Side-chain changes in a minibinder against a DUF4440 domain-containing protein

A helical tryptophan, with leucine, tyrosine, methionine, valine and histidine side chains nearby, marks the site studied here on a DUF4440 domain-containing protein from Alphaproteobacteria. The binder is a 68-residue minibinder. Every structure and every verdict on binding below comes from computation, with no experiment behind it.

Target sequence: MDDDRVWNFETGLWKASEERYHERVDPECIMALSHAPYLFQGEAAVEAVTGTPEWDEVSFSNRSISRPQEGLIVVGYEVDAHKGDTRFRAACTSVYRRIEHEEWTVVQHAQIARDMADAG

Starting binder sequence: GLGPFPSNAPDPAVDFTLRAYRRYLAAVRAHGRDSLQARRALRAYEQILATLSPEQQRTVRREARRMN

Predicted complex (target, then binder):
Amino acid sequence: MDDDRVWNFETGLWKASEERYHERVDPECIMALSHAPYLFQGEAAVEAVTGTPEWDEVSFSNRSISRPQEGLIVVGYEVDAHKGDTRFRAACTSVYRRIEHEEWTVVQHAQIARDMADAG
Amino acid sequence: GLGPFPSNAPDPAVDFTLRAYRRYLAAVRAHGRDSLQARRALRAYEQILATLSPEQQRTVRREARRMN
């Protein structure tokens, strides 16, 4: 998966429909998200990402891609997401694995929220 | 989306889990109890519930029962 496709895949995780999440979230996926109960696995991870609002605008900065071995992609980035008057900023990582052919799923995602500053 | 799920509830983990249960009930109404959609939603609810403390689980189960 080339770099442009990686970032398109990641954007999709912030803005996809429920059916897309069932296709893109690995059954073994573990996510650490910015809301209780914070840790989600498998179908719980799909529910967690489906249950949150679709963001109007999402941008990534400080992006990096690591390909430590064949069939494994690790990304790091800072997200700035907007929906109406709501803004969310975080440092994030995701890990993708290749399934059988040119098919990739996310197996890990984690957020360190940065918009929890005192100003709110 | 991947961002936070907003909650004003006294126990946000319980609140989120109950919303997952409500989504299960909605899937049953829309597609039937034996549908793929309902089964996926139920499994998601059960997996989230299992991560909660015993006290939280009791609260969720009690409130979910009232929704049926």

At the start, L2 in the binder's N-terminal loop lies against that tryptophan, W14, and target L13, M31, V49 and H109. From the binder's first helix, F16 meets target H35, P37, F40 and A48, and R23 pairs with target E18 and E47. The second helix runs past target E43, A44 and E47. Each step alters the working design, the best so far, and is compared with it.

Step 1 makes A41K in the second helix, and predicted binding is improved. The alanine has no lasting contact with the target, whereas the lysine forms salt bridges with target E18 and E47. Its length and positive charge probably suit this acidic patch. The change is carried forward.

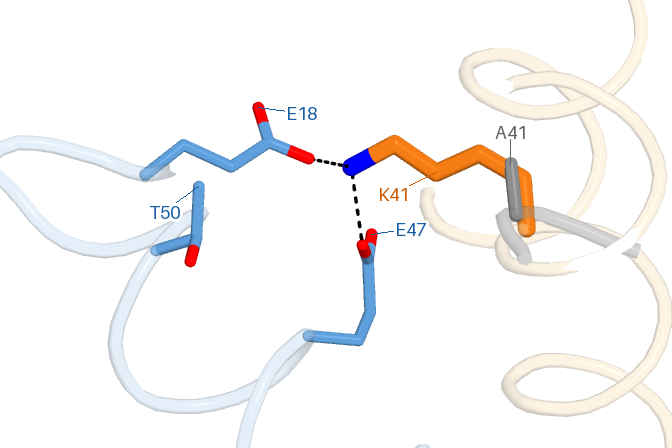
A41K beside target E18, E47 and T50, with the old side chain in gray, the new one in orange and target residues in blue. Only one of the repeated predictions is pictured each time, with dashes for its possible hydrogen bonds; the discussion ignores those that don't recur across predictions.

Step 2 introduces G1Y/P4F in the N-terminal loop, with improved predicted binding. Glycine offers only backbone hydrogen bonds, to target V49 and T52. Tyrosine settles among target L13, W14, Y21, M31, V49 and H109, largely displacing binder L2, and makes backbone hydrogen bonds with target L13, Y21 and W55. Binder F4 only grazes target H35, where proline rested on S34, F88 and M116. Burial of the tyrosine ring is the likelier cause, although the changes are not separated here. Both join the working design.

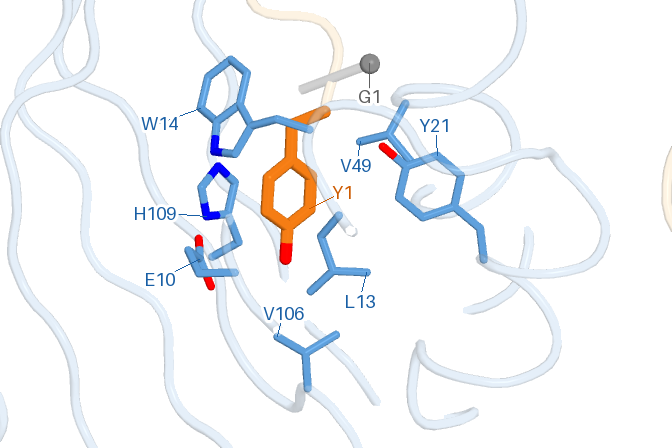
G1Y among target L13, W14, Y21, V49 and H109.

With Y1G/F4P/F5G in step 3, predicted binding is greatly reduced. The first two changes undo the previous step, and binder L2 returns to target L13, W14 and M31. The third removes a ring that only brushes target H35. Leucine may be a poor substitute for tyrosine in this pocket, and the added glycines may also loosen the loop. The set is dropped.

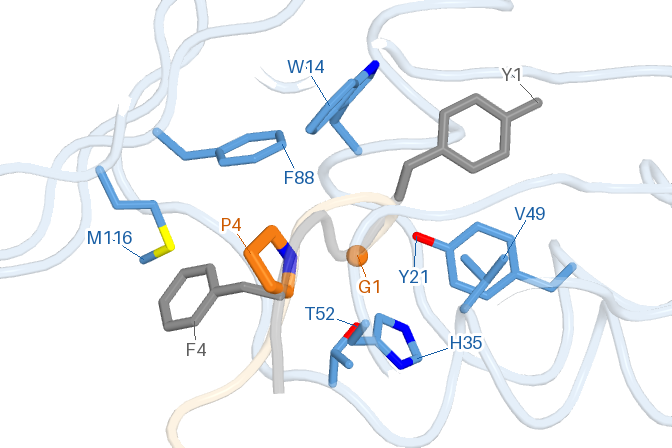
Y1G/F4P with target W14, Y21, H35, V49, F88 and M116.

Step 4 tries F4T/A13N, and predicted binding is reduced. The threonine reaches target F88, and the asparagine, in the first helix, sits on target P37 as alanine does. Elsewhere, binder I48 leaves target F40 and binder L52 leaves target P37. These lost nonpolar contacts may explain the result, but cannot be assigned to either change. Neither is kept.

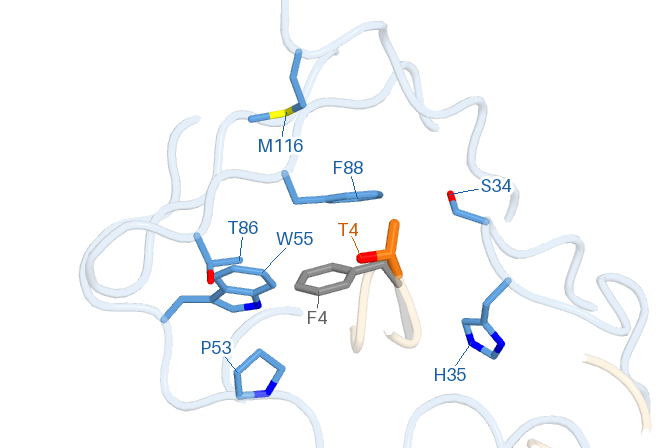
F4T near target H35, W55, T86, F88 and M116.

In step 5, L2R/G3L/K41A leaves predicted binding sharply reduced. Arginine replaces a loosely held leucine and hydrogen-bonds with target V49 and T52, while the new leucine meets target L33 and V49. Alanine at position 41, however, gives up the salt bridges to target E18 and E47. That loss plausibly contributes, as may the loss of glycine's flexibility at position 3. The working design stands.

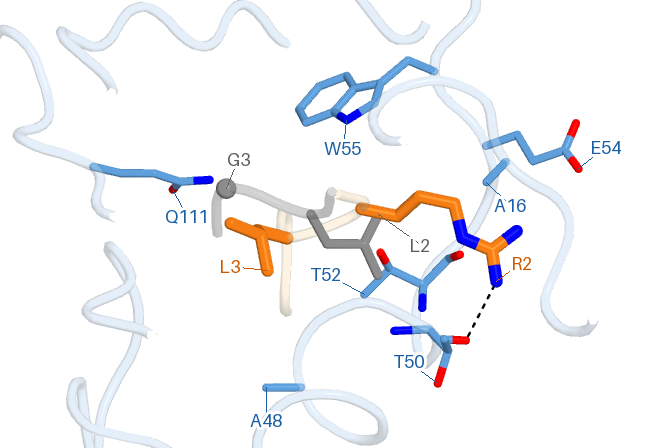
L2R/G3L with target A16, T52, E54 and W55.

Step 6 combines A20Y/R43H/L52Y, and predicted binding is greatly reduced. Binder Y20 keeps the alanine's contact with target E47 and adds a hydrogen bond to the backbone of target A48, but binder F16 loses its hold on that same alanine. Histidine lets go of target E43, and tyrosine at 52 no longer covers target P37. The larger rings may crowd the helices out of place. All are discarded.

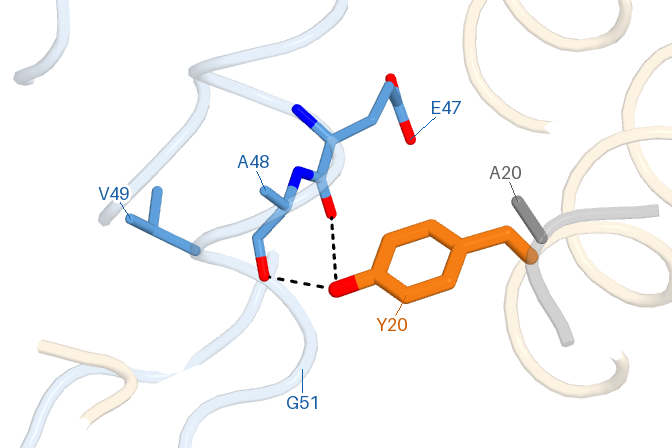
A20Y next to target E47, A48, V49 and G51.

Y1M, the only change in step 7, gives reduced predicted binding. Methionine still touches target W14 but lies toward P53, E54 and W55, and binder L2 moves back against target L13, W14 and H109. A flexible nonpolar chain apparently fills the pocket less well than the flat tyrosine ring, so binder Y1 stays.

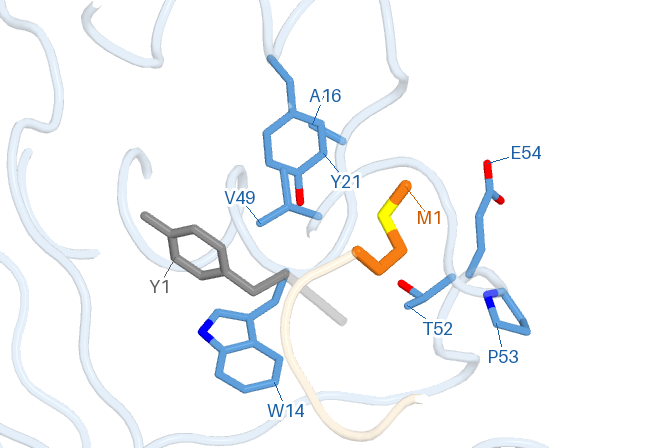
Y1M with target W14, Y21, V49, P53 and E54.

Step 8 makes R19K/A44L, and predicted binding is greatly reduced. Beforehand, binder R19 forms a salt bridge with target E47, and binder A44 sits against target E43 and E47. The variant cannot be placed reliably on the target, so there are no new contacts to interpret. Since lysine preserves the charge, crowding by leucine is a reasonable but untested guess. Neither change is retained.

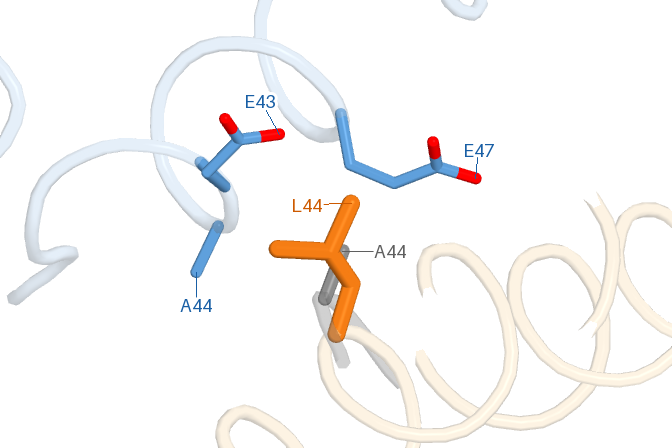
Binder A44L opposite target E43, A44 and E47.

For L2E/P12F/R40Y in step 9, predicted binding is strongly reduced. Glutamate, like the leucine before it, makes only glancing contacts. Phenylalanine gains target H35, and tyrosine keeps the arginine's contacts with target H22 and E43. Meanwhile binder Y1 loses target M31, and binder R23 loses its salt bridge to target E18. A shift toward negative charge may be unfavorable beside this acidic target. The set is dropped.

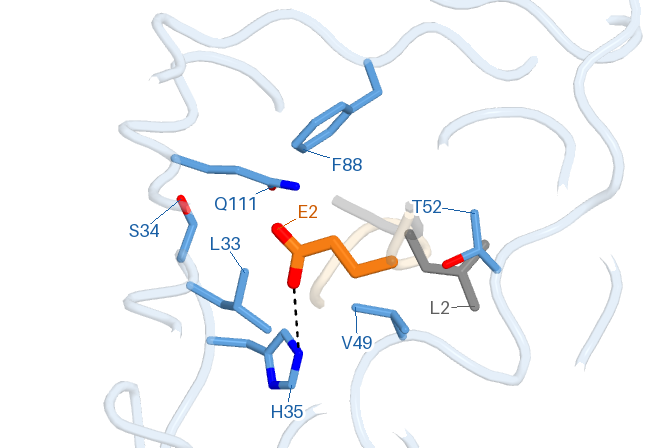
L2E near target H35, V49, T52 and Q111.

Step 10 tests K41A alone, and predicted binding is reduced. The lysine's salt bridges to target E18 and E47 disappear, and a new one between binder R43 and target E43 evidently does not compensate. This mirrors step 1 and suggests that K41A accounts for only part of the larger loss in step 5. The lysine remains.

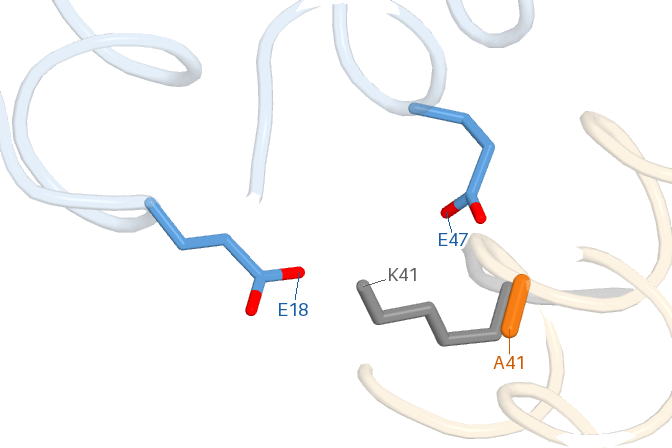
K41A facing target E18 and E47.

In step 11, Y1W/F16L/L52V results in reduced predicted binding. Tryptophan occupies the tyrosine's pocket and adds hydrogen bonds to target E10 and H109. Leucine at 16 retains target H35 and F40 but loses P37 and A48. Valine still meets target P37, although binder I48 comes away from target P37 and F40. Thinner packing around that proline may be the cost, leaving the merit of tryptophan itself unresolved. None of the changes is adopted.

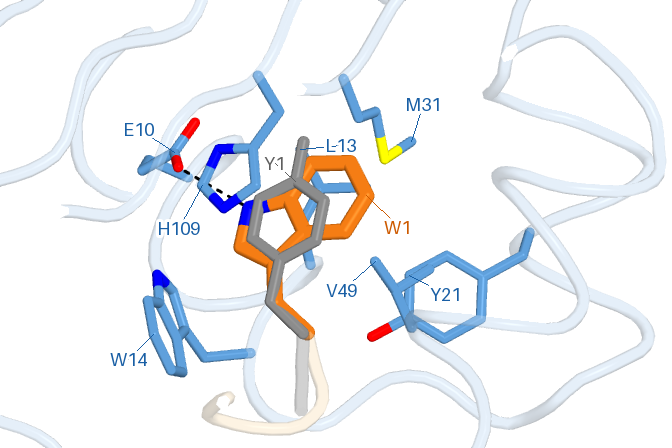
Y1W among target E10, L13, W14, Y21, M31, V49 and H109.

Step 12 pairs F16H/Q47Y, and predicted binding is greatly reduced. Of the phenylalanine's partners, histidine keeps only target H35. Tyrosine trades the glutamine's hydrogen bonds to the target backbone at E43 and A44 for one at Q41, and leans on target F40 and A44. A smaller, more polar ring at 16 probably covers the nonpolar surface poorly, though either change could be responsible. Both are set aside.

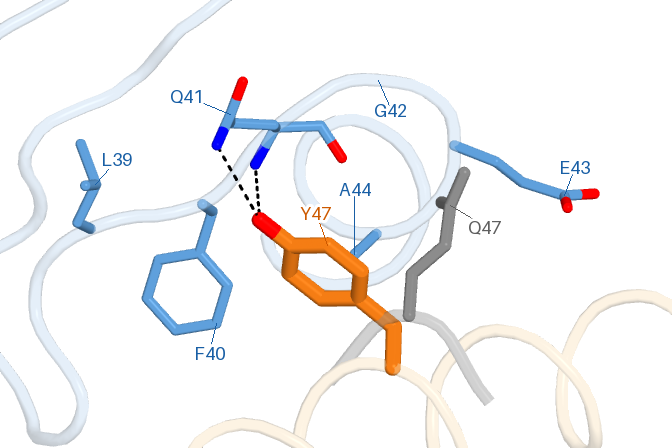
Q47Y alongside target F40, Q41, E43 and A44.

With G3Y/R40N in step 13, predicted binding is essentially unchanged. The tyrosine finds no stable partner, and asparagine meets target H22 and E43 just as arginine does. Binder R23 exchanges its salt bridge with target E18 for a hydrogen bond to the backbone of target T50. Both positions seem tolerant in this setting, and the working design stays as it is.

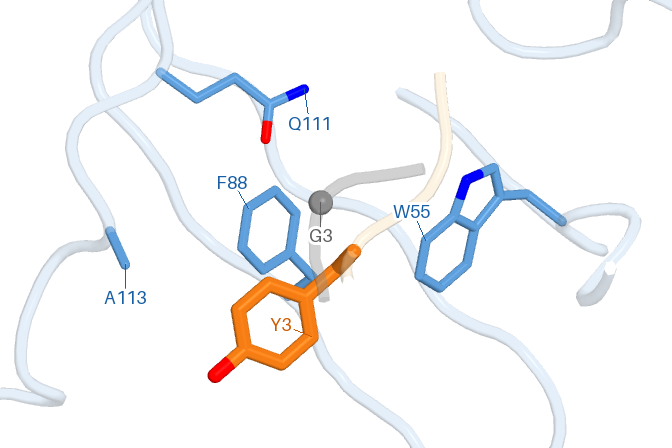
G3Y with target W55, F88, Q111 and A113.

Step 14 makes F16D/A44G/L52H, and predicted binding is sharply reduced. No trustworthy arrangement of the complex emerges. In the working design, binder F16 and L52 both cover target P37, and binder A44 rests on target E43 and E47. Polar groups on a nonpolar patch and a helix-weakening glycine could each do harm. The variant is discarded.

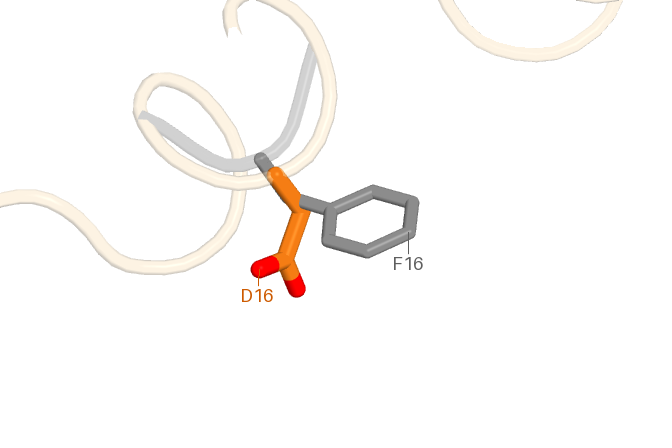
F16D, with the old binder laid onto the new pose and no target residue near enough to draw.

T51Q, in step 15, leaves predicted binding about the same. The threonine, in the second helix, only skims target P37 and L39, while the longer glutamine hydrogen-bonds to the backbone of L39. Such a bond may do little more than replace one to water. The change is not carried forward.

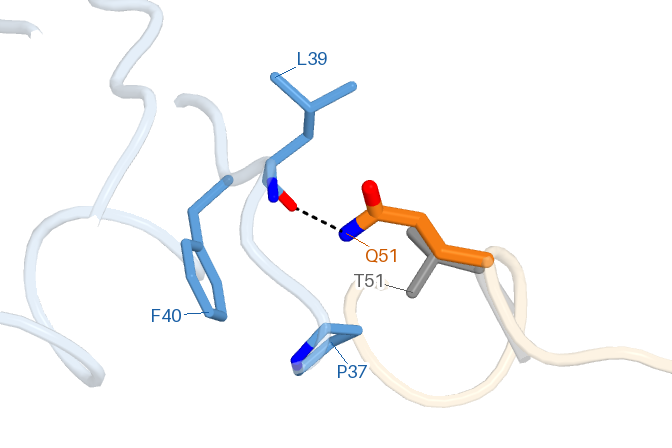
T51Q beside target P37, L39 and F40.

Step 16 introduces L2R/A9S/D34E, and predicted binding is improved. In place of the leucine's faint contacts, arginine lies along target Y21 and E54 and hydrogen-bonds to the target backbone at A16 and T52. The loop also resettles: binder G3 bonds backbone to backbone with target V49, and binder Y1 gains a hydrogen bond to target S94 while losing those to L13 and Y21. Positions 9 and 34 make no lasting contact before or after, so the contacts point to arginine without isolating it. The loss in step 5, which also includes L2R, may therefore stem from the accompanying changes. All three enter the working design.

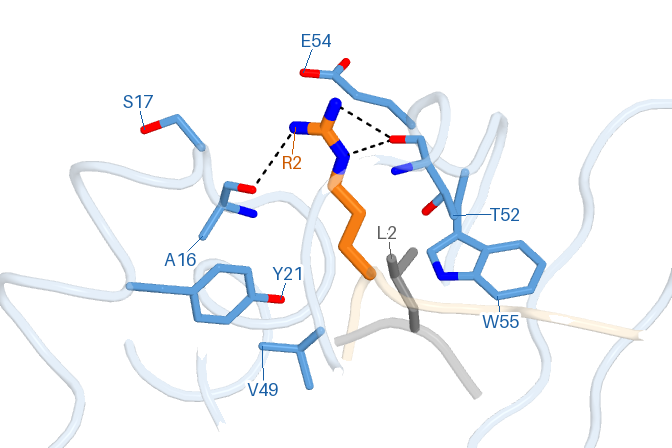
L2R with target A16, Y21, V49, T52 and E54.

In step 17, Y1K/F16Y/L52I leaves predicted binding greatly reduced. The binder's position becomes too uncertain for contacts to be read. Lysine would bring a charge into the largely nonpolar pocket at target W14, and tyrosine would add a hydroxyl near target P37 and F40. Either could be costly, and an effect of isoleucine at the P37 contact cannot be excluded. The set is dropped.

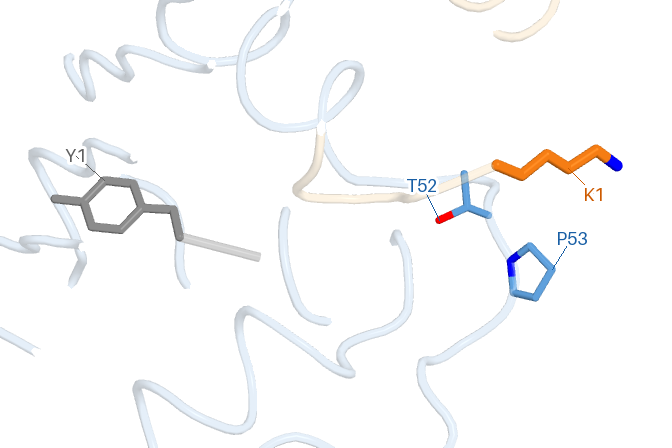
Y1K near target T52 and P53, with the old binder laid onto the new pose.

Step 18 tries Y1G/R2F/F5G, and predicted binding is strongly reduced. Phenylalanine at 2 takes the vacated pocket, against target L13, W14, M31, V49 and H109, but the arginine's hydrogen bonds are gone. Glycine at 5 gives up packing on target H35 and T52, and binder F4 leaves target W55 and F88. Filling the pocket from position 2 apparently cannot offset these losses along the loop. The changes are not kept.

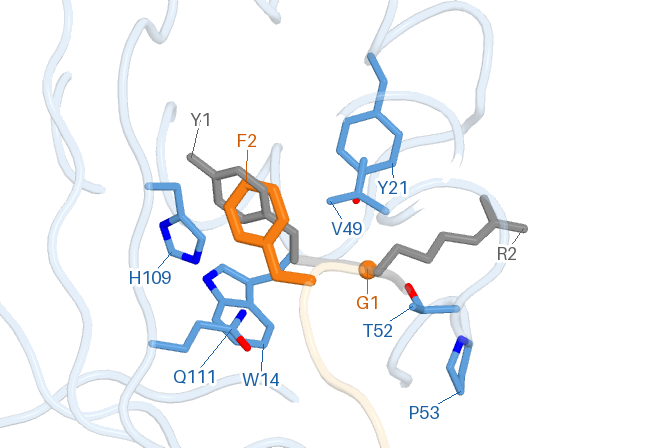
R2F/Y1G with target W14, Y21, V49, T52 and H109.

The best design overall is the one from step 16, carrying G1Y/L2R/P4F/A9S/D34E/A41K. Its predicted binding is greatly improved over the start, and its interface is modelled with confidence.

Final binder sequence: YRGFFPSNSPDPAVDFTLRAYRRYLAAVRAHGRESLQARRKLRAYEQILATLSPEQQRTVRREARRMN

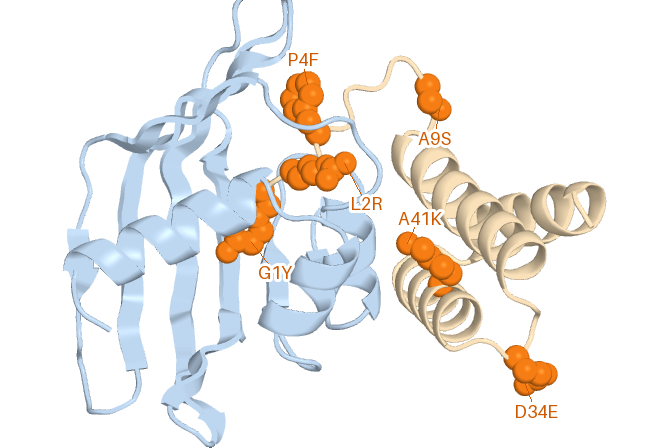
The whole final complex, with the target in pale blue, the binder in pale orange and side chains that differ from the start as orange spheres.

In the N-terminal loop, the predictions favor tyrosine at position 1, filling the pocket of target L13, W14, Y21, M31, V49 and H109. Methionine does less well there, and tryptophan fits but is untested alone. With the pocket occupied, the favored design has arginine at 2 bonding to the target backbone, phenylalanine at 4 on target W55 and F88, and phenylalanine at 5 on target H35 and T52.

Along the helices, the predictions favor nonpolar cover for the surface around target P37 and F40, supplied by binder F16, I48 and L52, and positive charge facing target E18 and E47, supplied by binder R19, R23 and, with the clearest evidence, K41. They also favor keeping small alanines at binder positions 20 and 44 and a hydrogen-bonding glutamine at 47, although that evidence comes from combined changes. With the same caution, they argue against glycine or lysine at position 1, glutamate at 2, glycine at 5, and smaller or more polar side chains at 16 and 52.